Side-chain swaps in a minibinder against a gammaproteobacterial 8-oxo-dGTP diphosphatase

This site on the 8-oxo-dGTP diphosphatase of Gammaproteobacteria presents two kinds of chemistry at once. Its strands expose aromatic and aliphatic side chains, while a nearby loop and helix carry polar and charged groups. A binder has to cover the nonpolar surface without leaving the polar groups short of partners. Every structure, contact and binding outcome described here is computed, and none is measured.

The target sequence is: MPNTEAKVPLPVHVVAGVIRHPENSSRLFFTRRQKGQHLQDLWEFPGGKVESGESRFQALQRELKEEIGIQVHSALPFQSLVHHYEDKIIFLDVWEIKLFSGRAYGREGQEIAWVNLDELNLYTFPEADLPILKSLLAENGSIE

The starting 64-residue minibinder is: MEKTLEEFLESDDFEFLVEVMGIFADLGADEEGRRFMKDYVADFGIDFDEHADEIIEEIRRRLQ

Here is the predicted structure of the unmutated complex.
């Protein structure tokens, strides 16, 4: 079947950071999406769109500086996935932050939390993040 | 994070790339897909231009 024009927007390429607390590696950093929207209390890994002319690492550095005020010095790819929302496709590239400076906070006024892995069920996350959380739980749960 | 080509082709990272390339192909966005592929494998220490035929052939095999 010929398809002469793609009508679906191009996929959105998003980077996000897994940040472990420096003094407690079982705690992960999240930001909350919206003030004033009480329909869902969605928490998410901090990050954002990769923009034209940026590497993925550069995008990660820019987004984490803008959103939570840290300077990322080192990060490694952790997990990448494709997620289908109703009206768009997301290429989600999640990186684990290995070294950063500064103190993470809600630089844009957003709520933040350091969430222990065994308390993740008290928070609501976007569906795209669930496989990432599952992978993080599997890494921590296999030790004993 | 560097991988040999063989390690990369057996990795979950490559499975992701296969899925992405299928989407770009469905959209008719071959040039954007090629750029994505080149940038993506570089994060694992792989020079796409040196290995392009092998990478592309394996992607095609997995998309069948």
């Amino acid at each position: 079947m010929p398809n002469t024009e793609a009508k679906v927007p191009l996929p959105v390429h998003v980077v996000a950071g897994v940040i472990r607390h420096p003094e407690n590696s079982s705690r992960l950093f999240f930001t909350r999406r919206q003030k004033g929207q009480h329909l869902q209390d969605l928490w998410e890994f901090p990050g954002g769109k990769v923009e034209s002319g940026e590497s993925r690492f550069q995008a990660l550095q820019r987004e984490l500086k803008e959103e939570i005020g840290i300077q990322v010095h080192s990060a490694l790819p952790f997990q990448s996935l494709v997620h289908h929302y109703e009206d768009k496709i997301i290429f989600l590239d999640v990186w684990e932050i290995k070294l950063f400076s500064g103190r993470a906070y809600g630089r844009e006024g957003q709520e933040i939390a350091w969430v222990n892995l065994d308390e993740l069920n008290l928070y609501t996350f976007p569906e795209a993040d669930l496989p990432i959380l599952k992978s993080l739980l599997a890494e921590n749960g296999s030790i004993e | 994070m560097e991988k040999t080509l063989e390690e990369f082709l057996e990795s979950d990272d490559f499975e992701f790339l296969v899925e992405v390339m299928g989407i770009f192909a469905d959209l008719g966005a071959d040039e954007e897909g090629r750029r994505f592929m080149k940038d993506y494998v570089a994060d694992f220490g792989i020079d796409f231009d040196e290995h392009a035929d092998e990478i592309i052939e394996e992607i095609r095999r997995r998309l069948q």

The binder initially meets the target through its second and third helices. On helix 2, Phe16, Glu19, Val20, Ile23 and Phe24 lie against the target strands around Val82 and Phe91, and Leu27 reaches target Pro11. On helix 3, Glu32 touches target Leu10, Phe36 touches target His13 and Phe91, and Tyr40 and Asp43 meet target Arg56. Each step makes one or two swaps in the best binder so far, called the parent, and is judged against it.

Step 1 combines Glu19→Gln and Asp43→Asn, turning two acids into amides. Glu19 rests on target Val82, while Asp43 touches target Trp95 and forms a salt bridge with target Arg56. Computed binding goes down sharply, and the model finds no reliable placement for the binder. Loss of the salt bridge is a plausible cause, but the two swaps cannot be separated.

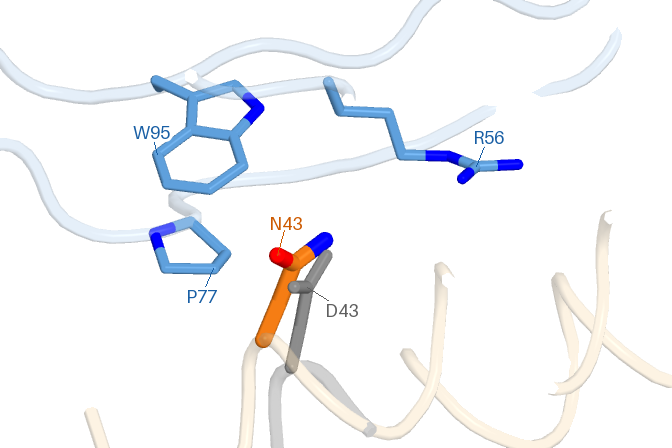
Asp43→Asn is shown with target Arg56, Pro77 and Trp95, with the old side chain in gray, the new one in orange and target residues in blue. These views use one predicted model apiece and draw its polar contacts as dashes; only those that persist from model to model count as bonds in the text.

Step 2 makes Val20→Arg in helix 2, where valine lies against target Phe91. The swap is predicted to be strongly deleterious, leaving no dependable bound arrangement. A long, charged side chain probably fits poorly where a compact hydrocarbon meets the ring.

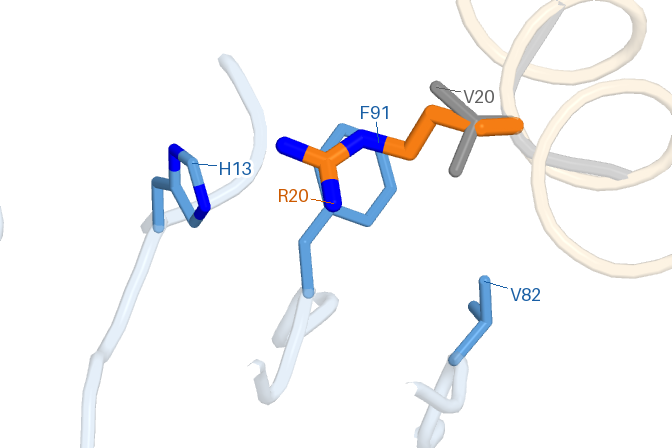
Val20→Arg is laid onto the parent's pose, beside target His13, Val82 and Phe91.

Step 3 tries Val20→Leu at the same contact with target Phe91. By the model, this variant is much less likely to bind, and its position on the target is uncertain. Leucine is also nonpolar, which suggests that size or shape matters here as well as charge.

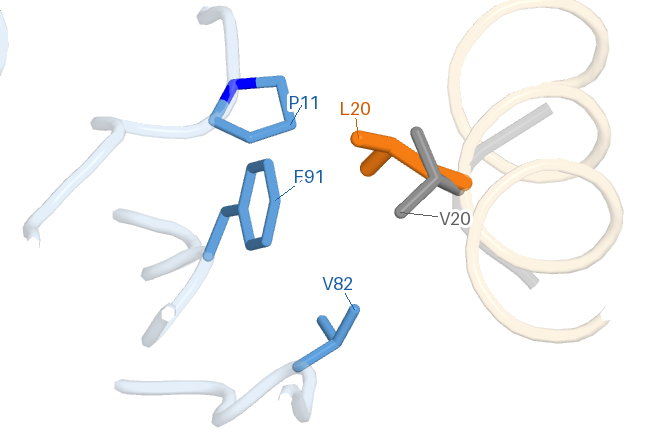
Val20→Leu appears with target Pro11, Val82 and Phe91.

Step 4, Ile23→Val, shortens a helix 2 side chain that touches target Val82, Ile89 and Phe91. Computed binding goes up, and the variant becomes the parent. Val23 keeps the contacts with Ile89 and Phe91 but gives up Val82. Having one carbon fewer may let the helix settle more comfortably against the strands, although the contacts alone do not explain the gain.

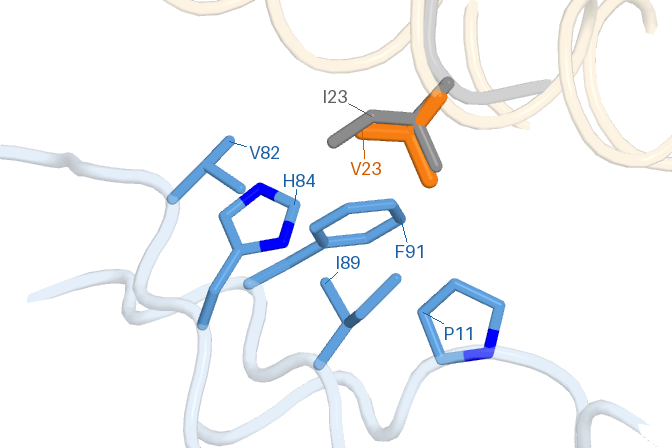
Ile23→Val is shown among target Pro11, Val82, His84, Ile89 and Phe91.

Step 5 applies Val20→Arg to the new parent, in which Val20 still touches target Phe91. The predicted effect is strongly negative, with no well-defined complex. The smaller neighbor at position 23 apparently does not make arginine acceptable.

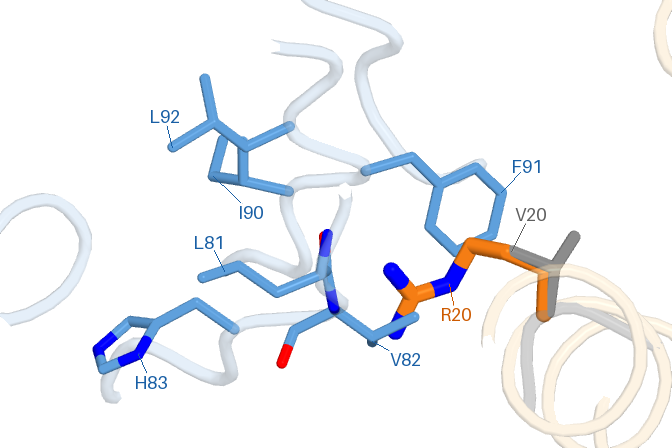
Val20→Arg is overlaid on the parent's pose, near target residues including Val82, His83 and Phe91.

Step 6 pairs Phe24→Tyr with Arg35→Gln. Phe24 lies against target Phe91, whereas Arg35, in helix 3, has no consistent target partner. The pair is predicted to be beneficial, and both swaps are carried forward. Tyr24 retains target Phe91 and adds target Pro11, Gln35 makes no steady contact, and binder Met1 loses a contact with target Leu76. Tyrosine may help by spanning strand and loop, but removing the charge at position 35 could also contribute.

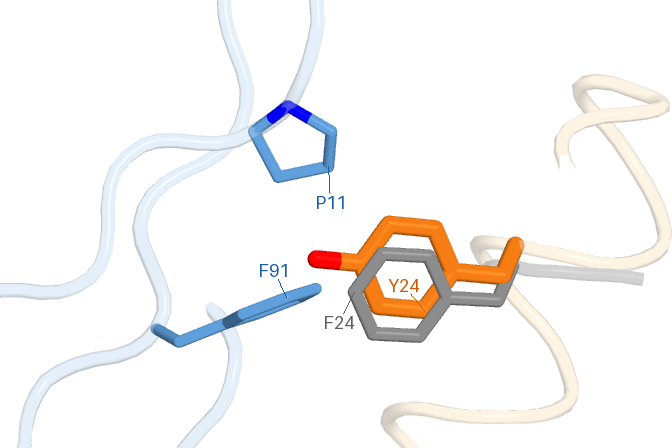
Phe24→Tyr appears with target Pro11 and Phe91.

Step 7 makes Lys38→Arg, preserving the charge of a helix 3 residue that has no regular contact with the target. Computed binding falls steeply. Arg38 finds no partner either, and binder Met1 loses its contact with target Pro77. These small changes do not account for so large a drop.

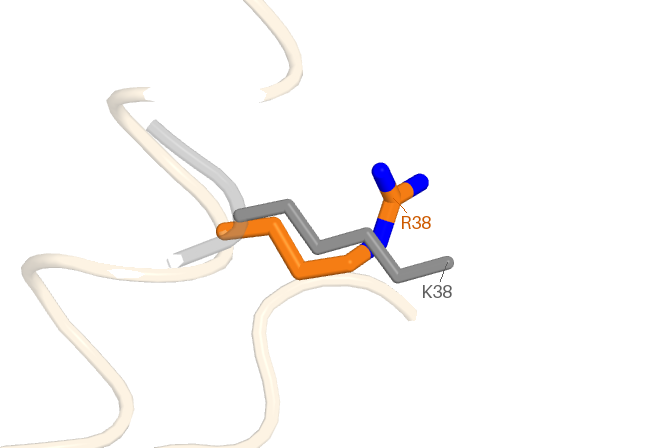
Lys38→Arg is shown with no target residue close enough to be drawn.

Step 8 introduces Val20→Arg at the contact with target Phe91, now with Tyr24 one helical turn away. The variant is far less likely to bind, by the model, and cannot be placed with confidence. The same result in three backgrounds points to a local mismatch between arginine and this nonpolar patch.

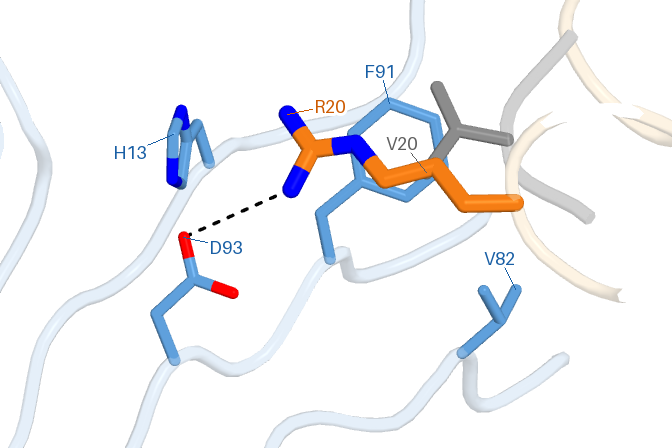
Val20→Arg is drawn with target His13, Val82, Phe91 and Asp93.

Step 9 combines Glu19→Pro and Phe36→Gln. Glu19 touches target Val82, and Phe36 sits against target His13 and Phe91. The predicted effect is large and negative, and no credible binding mode remains. Proline may distort helix 2, and glutamine removes an aromatic surface from helix 3, so either could be responsible.

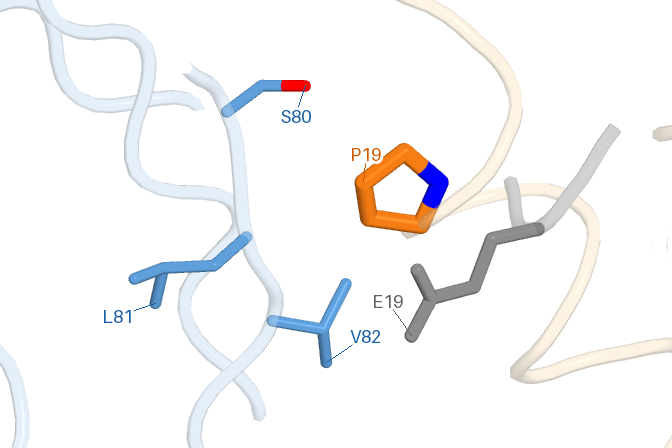
Glu19→Pro is shown beside target Ser80, Leu81 and Val82.

Step 10, Leu27→Ile, changes a helix 2 residue that touches target Val8 and Pro11 in this parent. Computed binding goes down by a wide margin. Ile27 holds no lasting contact with the target. The two residues are isomers, so moving the branch closer to the backbone probably takes bulk away from where it meets the target loop.

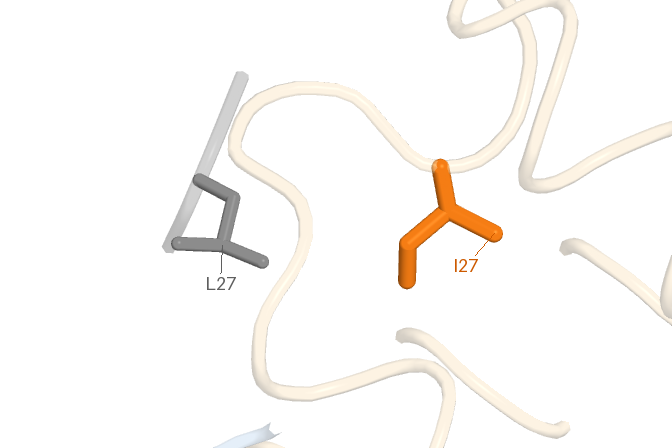
Leu27→Ile is shown with the parent laid onto the new pose and no target residue near enough to draw.

Step 11 makes Glu19→Leu, replacing the acid that rests on target Val82 with a hydrocarbon. This swap is predicted to be highly deleterious. Leu19 only grazes Val82, binder Phe16 loses that same partner, and binder Met1 loses target Pro77. Glutamate may suit the position because its methylene groups can touch the valine while its charged tip stays in water. A nonpolar target residue does not necessarily call for a nonpolar replacement.

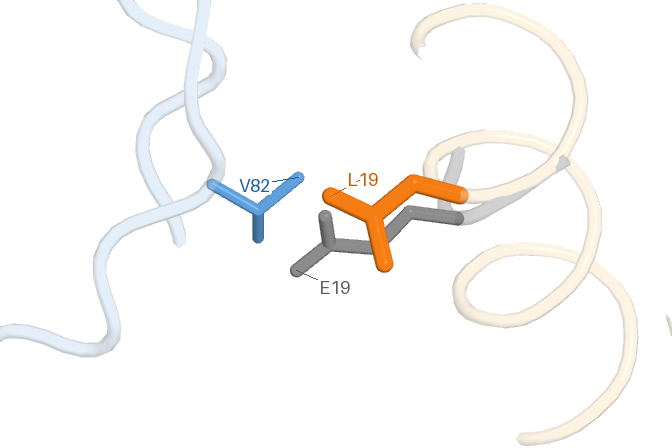
Glu19→Leu appears next to target Val82.

Step 12 tries Tyr24→His, where tyrosine spans target Pro11 and Phe91. The model makes binding much less likely and gives no trustworthy arrangement of the two chains. The smaller, more polar imidazole probably covers these nonpolar partners less well than the six-membered ring of tyrosine or phenylalanine.

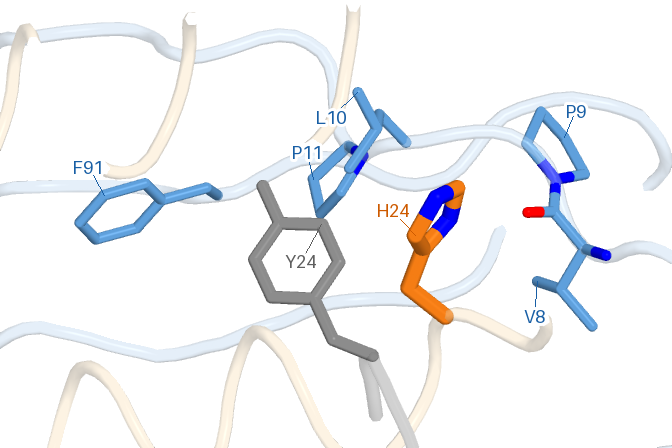
Tyr24→His is shown with target Val8, Pro9, Leu10, Pro11 and Phe91.

Step 13, Ala42→Leu, enlarges a helix 3 residue that has no steady contact with the target. Computed binding goes up substantially, and this variant becomes the parent. Leu42 now rests on target Ser55. Elsewhere, binder Asp13 gains a salt bridge with target Arg56, binder Phe16 reaches target Phe91, and binder Asp39 forms a hydrogen bond to the backbone of target Gly53. The longer side chain may fill a gap beside the polar loop and so help both helices seat against the target.

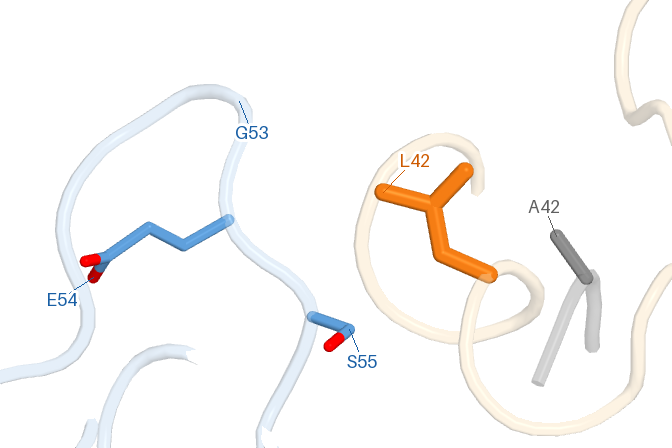
Ala42→Leu is shown beside target Gly53, Glu54 and Ser55.

Step 14 combines Glu19→Ala and Val20→Ala, trimming the residues that touch target Val82 and Phe91, respectively. The predicted effect is strongly negative. Ala20 still meets Phe91, but Ala19 scarcely reaches Val82. The salt bridge from binder Asp13 to target Arg56 disappears, as does the packing of binder Asp39 against target Gly53. Reduced bulk on helix 2 may loosen the wider interface, though neither swap is tested alone.

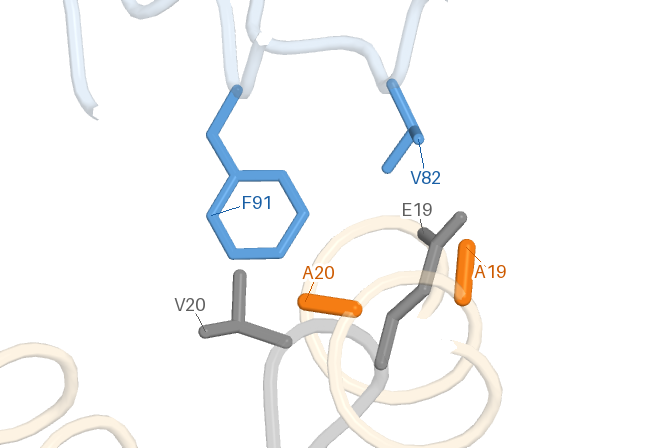
Val20→Ala and Glu19→Ala appear with target Val82 and Phe91.

Step 15 makes Tyr24→Arg at the contact with target Pro11 and Phe91. Computed binding drops far below that of the parent, and the binder's placement becomes unreliable. Together with the histidine result, this suggests that position 24 needs a largely nonpolar ring, for which length alone is no substitute.

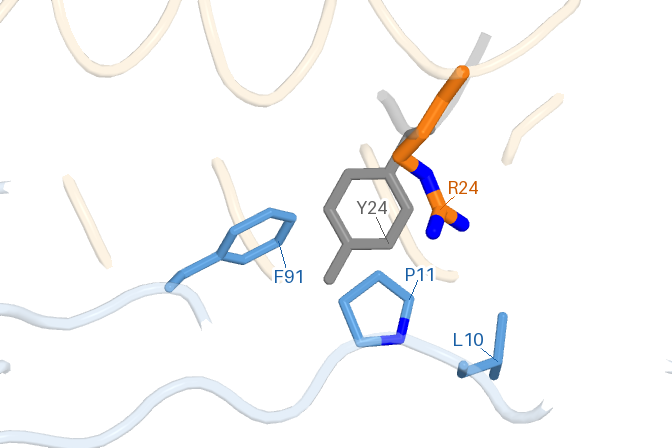
Tyr24→Arg is laid onto the parent's pose, with target Leu10, Pro11 and Phe91.

Step 16, Asp13→Val, replaces the helix 2 acid that pairs with target Arg56. The swap is predicted to be very deleterious. Val13 has no stable partner, and the binder shifts. Its Tyr40 gains a backbone hydrogen bond with target Arg56 and a hydrogen bond to target Ser80, but its Met1 leaves target Pro77 and Trp95, and its Glu32 leaves target Leu10. The salt bridge probably helps set the binder's orientation, and the new hydrogen bonds do not appear to compensate.

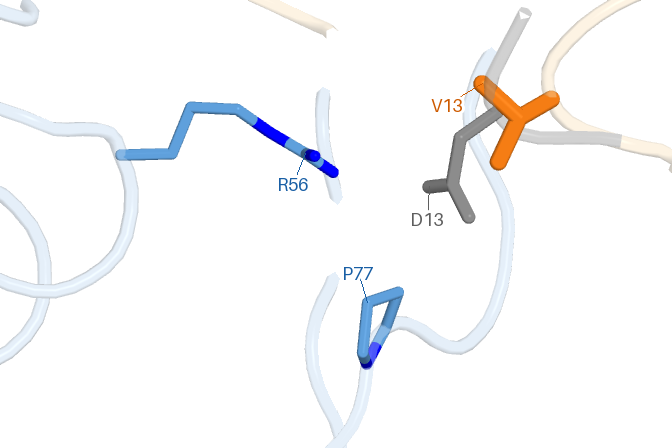
Asp13→Val is drawn with target Arg56 and Pro77.

Step 17 makes Glu32→Asp in helix 3, where glutamate lies against target Leu10. By the model, the variant is much less likely to bind, and no clear docking position emerges. Because the charge is unchanged, the cause may be the shorter reach toward Leu10 or aspartate's weaker tendency to form a helix.

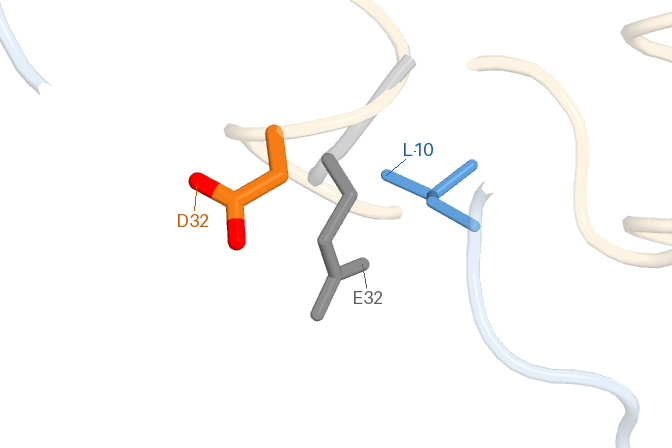
Glu32→Asp appears beside target Leu10.

Step 18 tries Glu19→Pro on its own, at the contact with target Val82. Computed binding goes down steeply, and the complex is poorly defined. Proline lacks the backbone amide hydrogen used in helical hydrogen bonding, so it probably disturbs helix 2. This swap alone could therefore have produced the result of step 9.

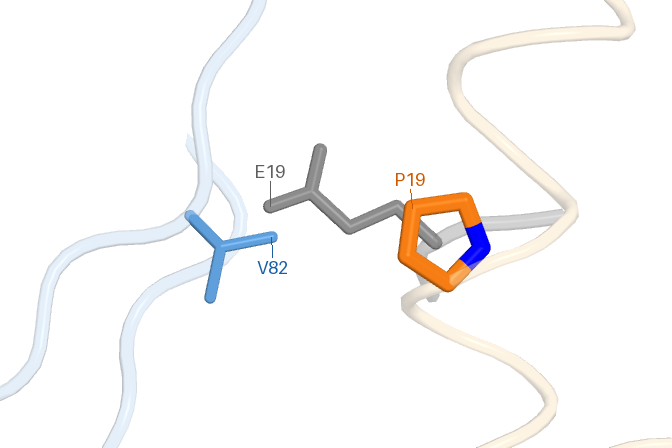
Glu19→Pro is overlaid on the parent's pose, next to target Val82.

Step 19, Phe36→Ile, replaces the helix 3 ring that touches target His13 and Phe91. The predicted effect is negative and large, with no convincing bound position. Isoleucine is nonpolar too, but it likely lacks the reach and flat face needed to meet both target rings.

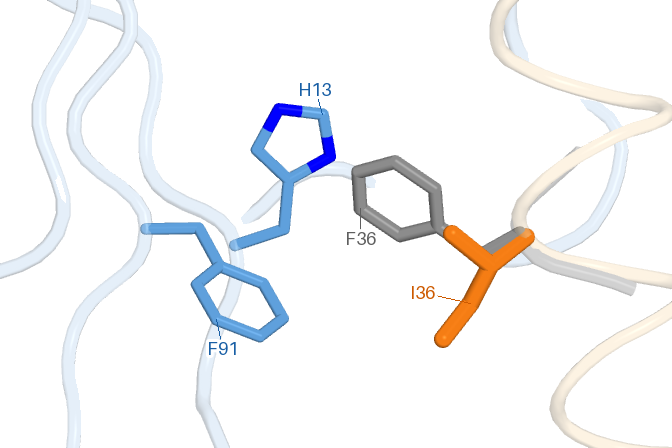
Phe36→Ile is shown with target His13 and Phe91.

The best design overall is the one from step 13, which carries Ile23→Val, Phe24→Tyr, Arg35→Gln and Ala42→Leu. Its computed binding is far above that of the starting design, and its interface is predicted with confidence.

Its sequence is: MEKTLEEFLESDDFEFLVEVMGVYADLGADEEGRQFMKDYVLDFGIDFDEHADEIIEEIRRRLQ

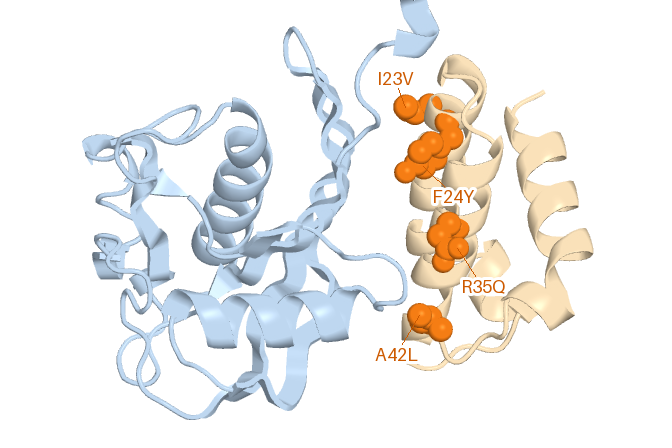
The whole final complex is shown with the target in pale blue, the binder in pale orange and the side chains that differ from the start as orange spheres.

The predictions favor a closely fitted nonpolar cluster around target Phe91, formed by binder positions 16, 20, 23, 24 and 36. Compact valines are preferred at 20 and 23, and aromatic rings at 24 and 36, where the best design has tyrosine and phenylalanine. Phe16 also covers target Ser80 to Val82, although no alternative is tested. Around this cluster, the model favors Glu19 against target Val82, Leu27 against target Pro11 and Glu32 against target Leu10.

On the polar side, the predictions favor leucine at binder position 42, against target Ser55, and acids that pair with target Arg56. The support is direct for binder Asp13 and less certain for Asp43, which is changed only alongside another residue. In the best design, Asp43 also forms hydrogen bonds to the backbone of target Arg56 and Phe57, binder Asp39 bonds to that of target Gly53, and binder Tyr40 lies against Arg56.

The predictions disfavor arginine or leucine at binder position 20, histidine or arginine at 24, proline or leucine at 19, and loss of the acid at 13 or the ring at 36. Even the conservative swaps Leu27→Ile, Glu32→Asp and Lys38→Arg lower computed binding greatly, so chemical similarity is a poor guide to what this site accepts.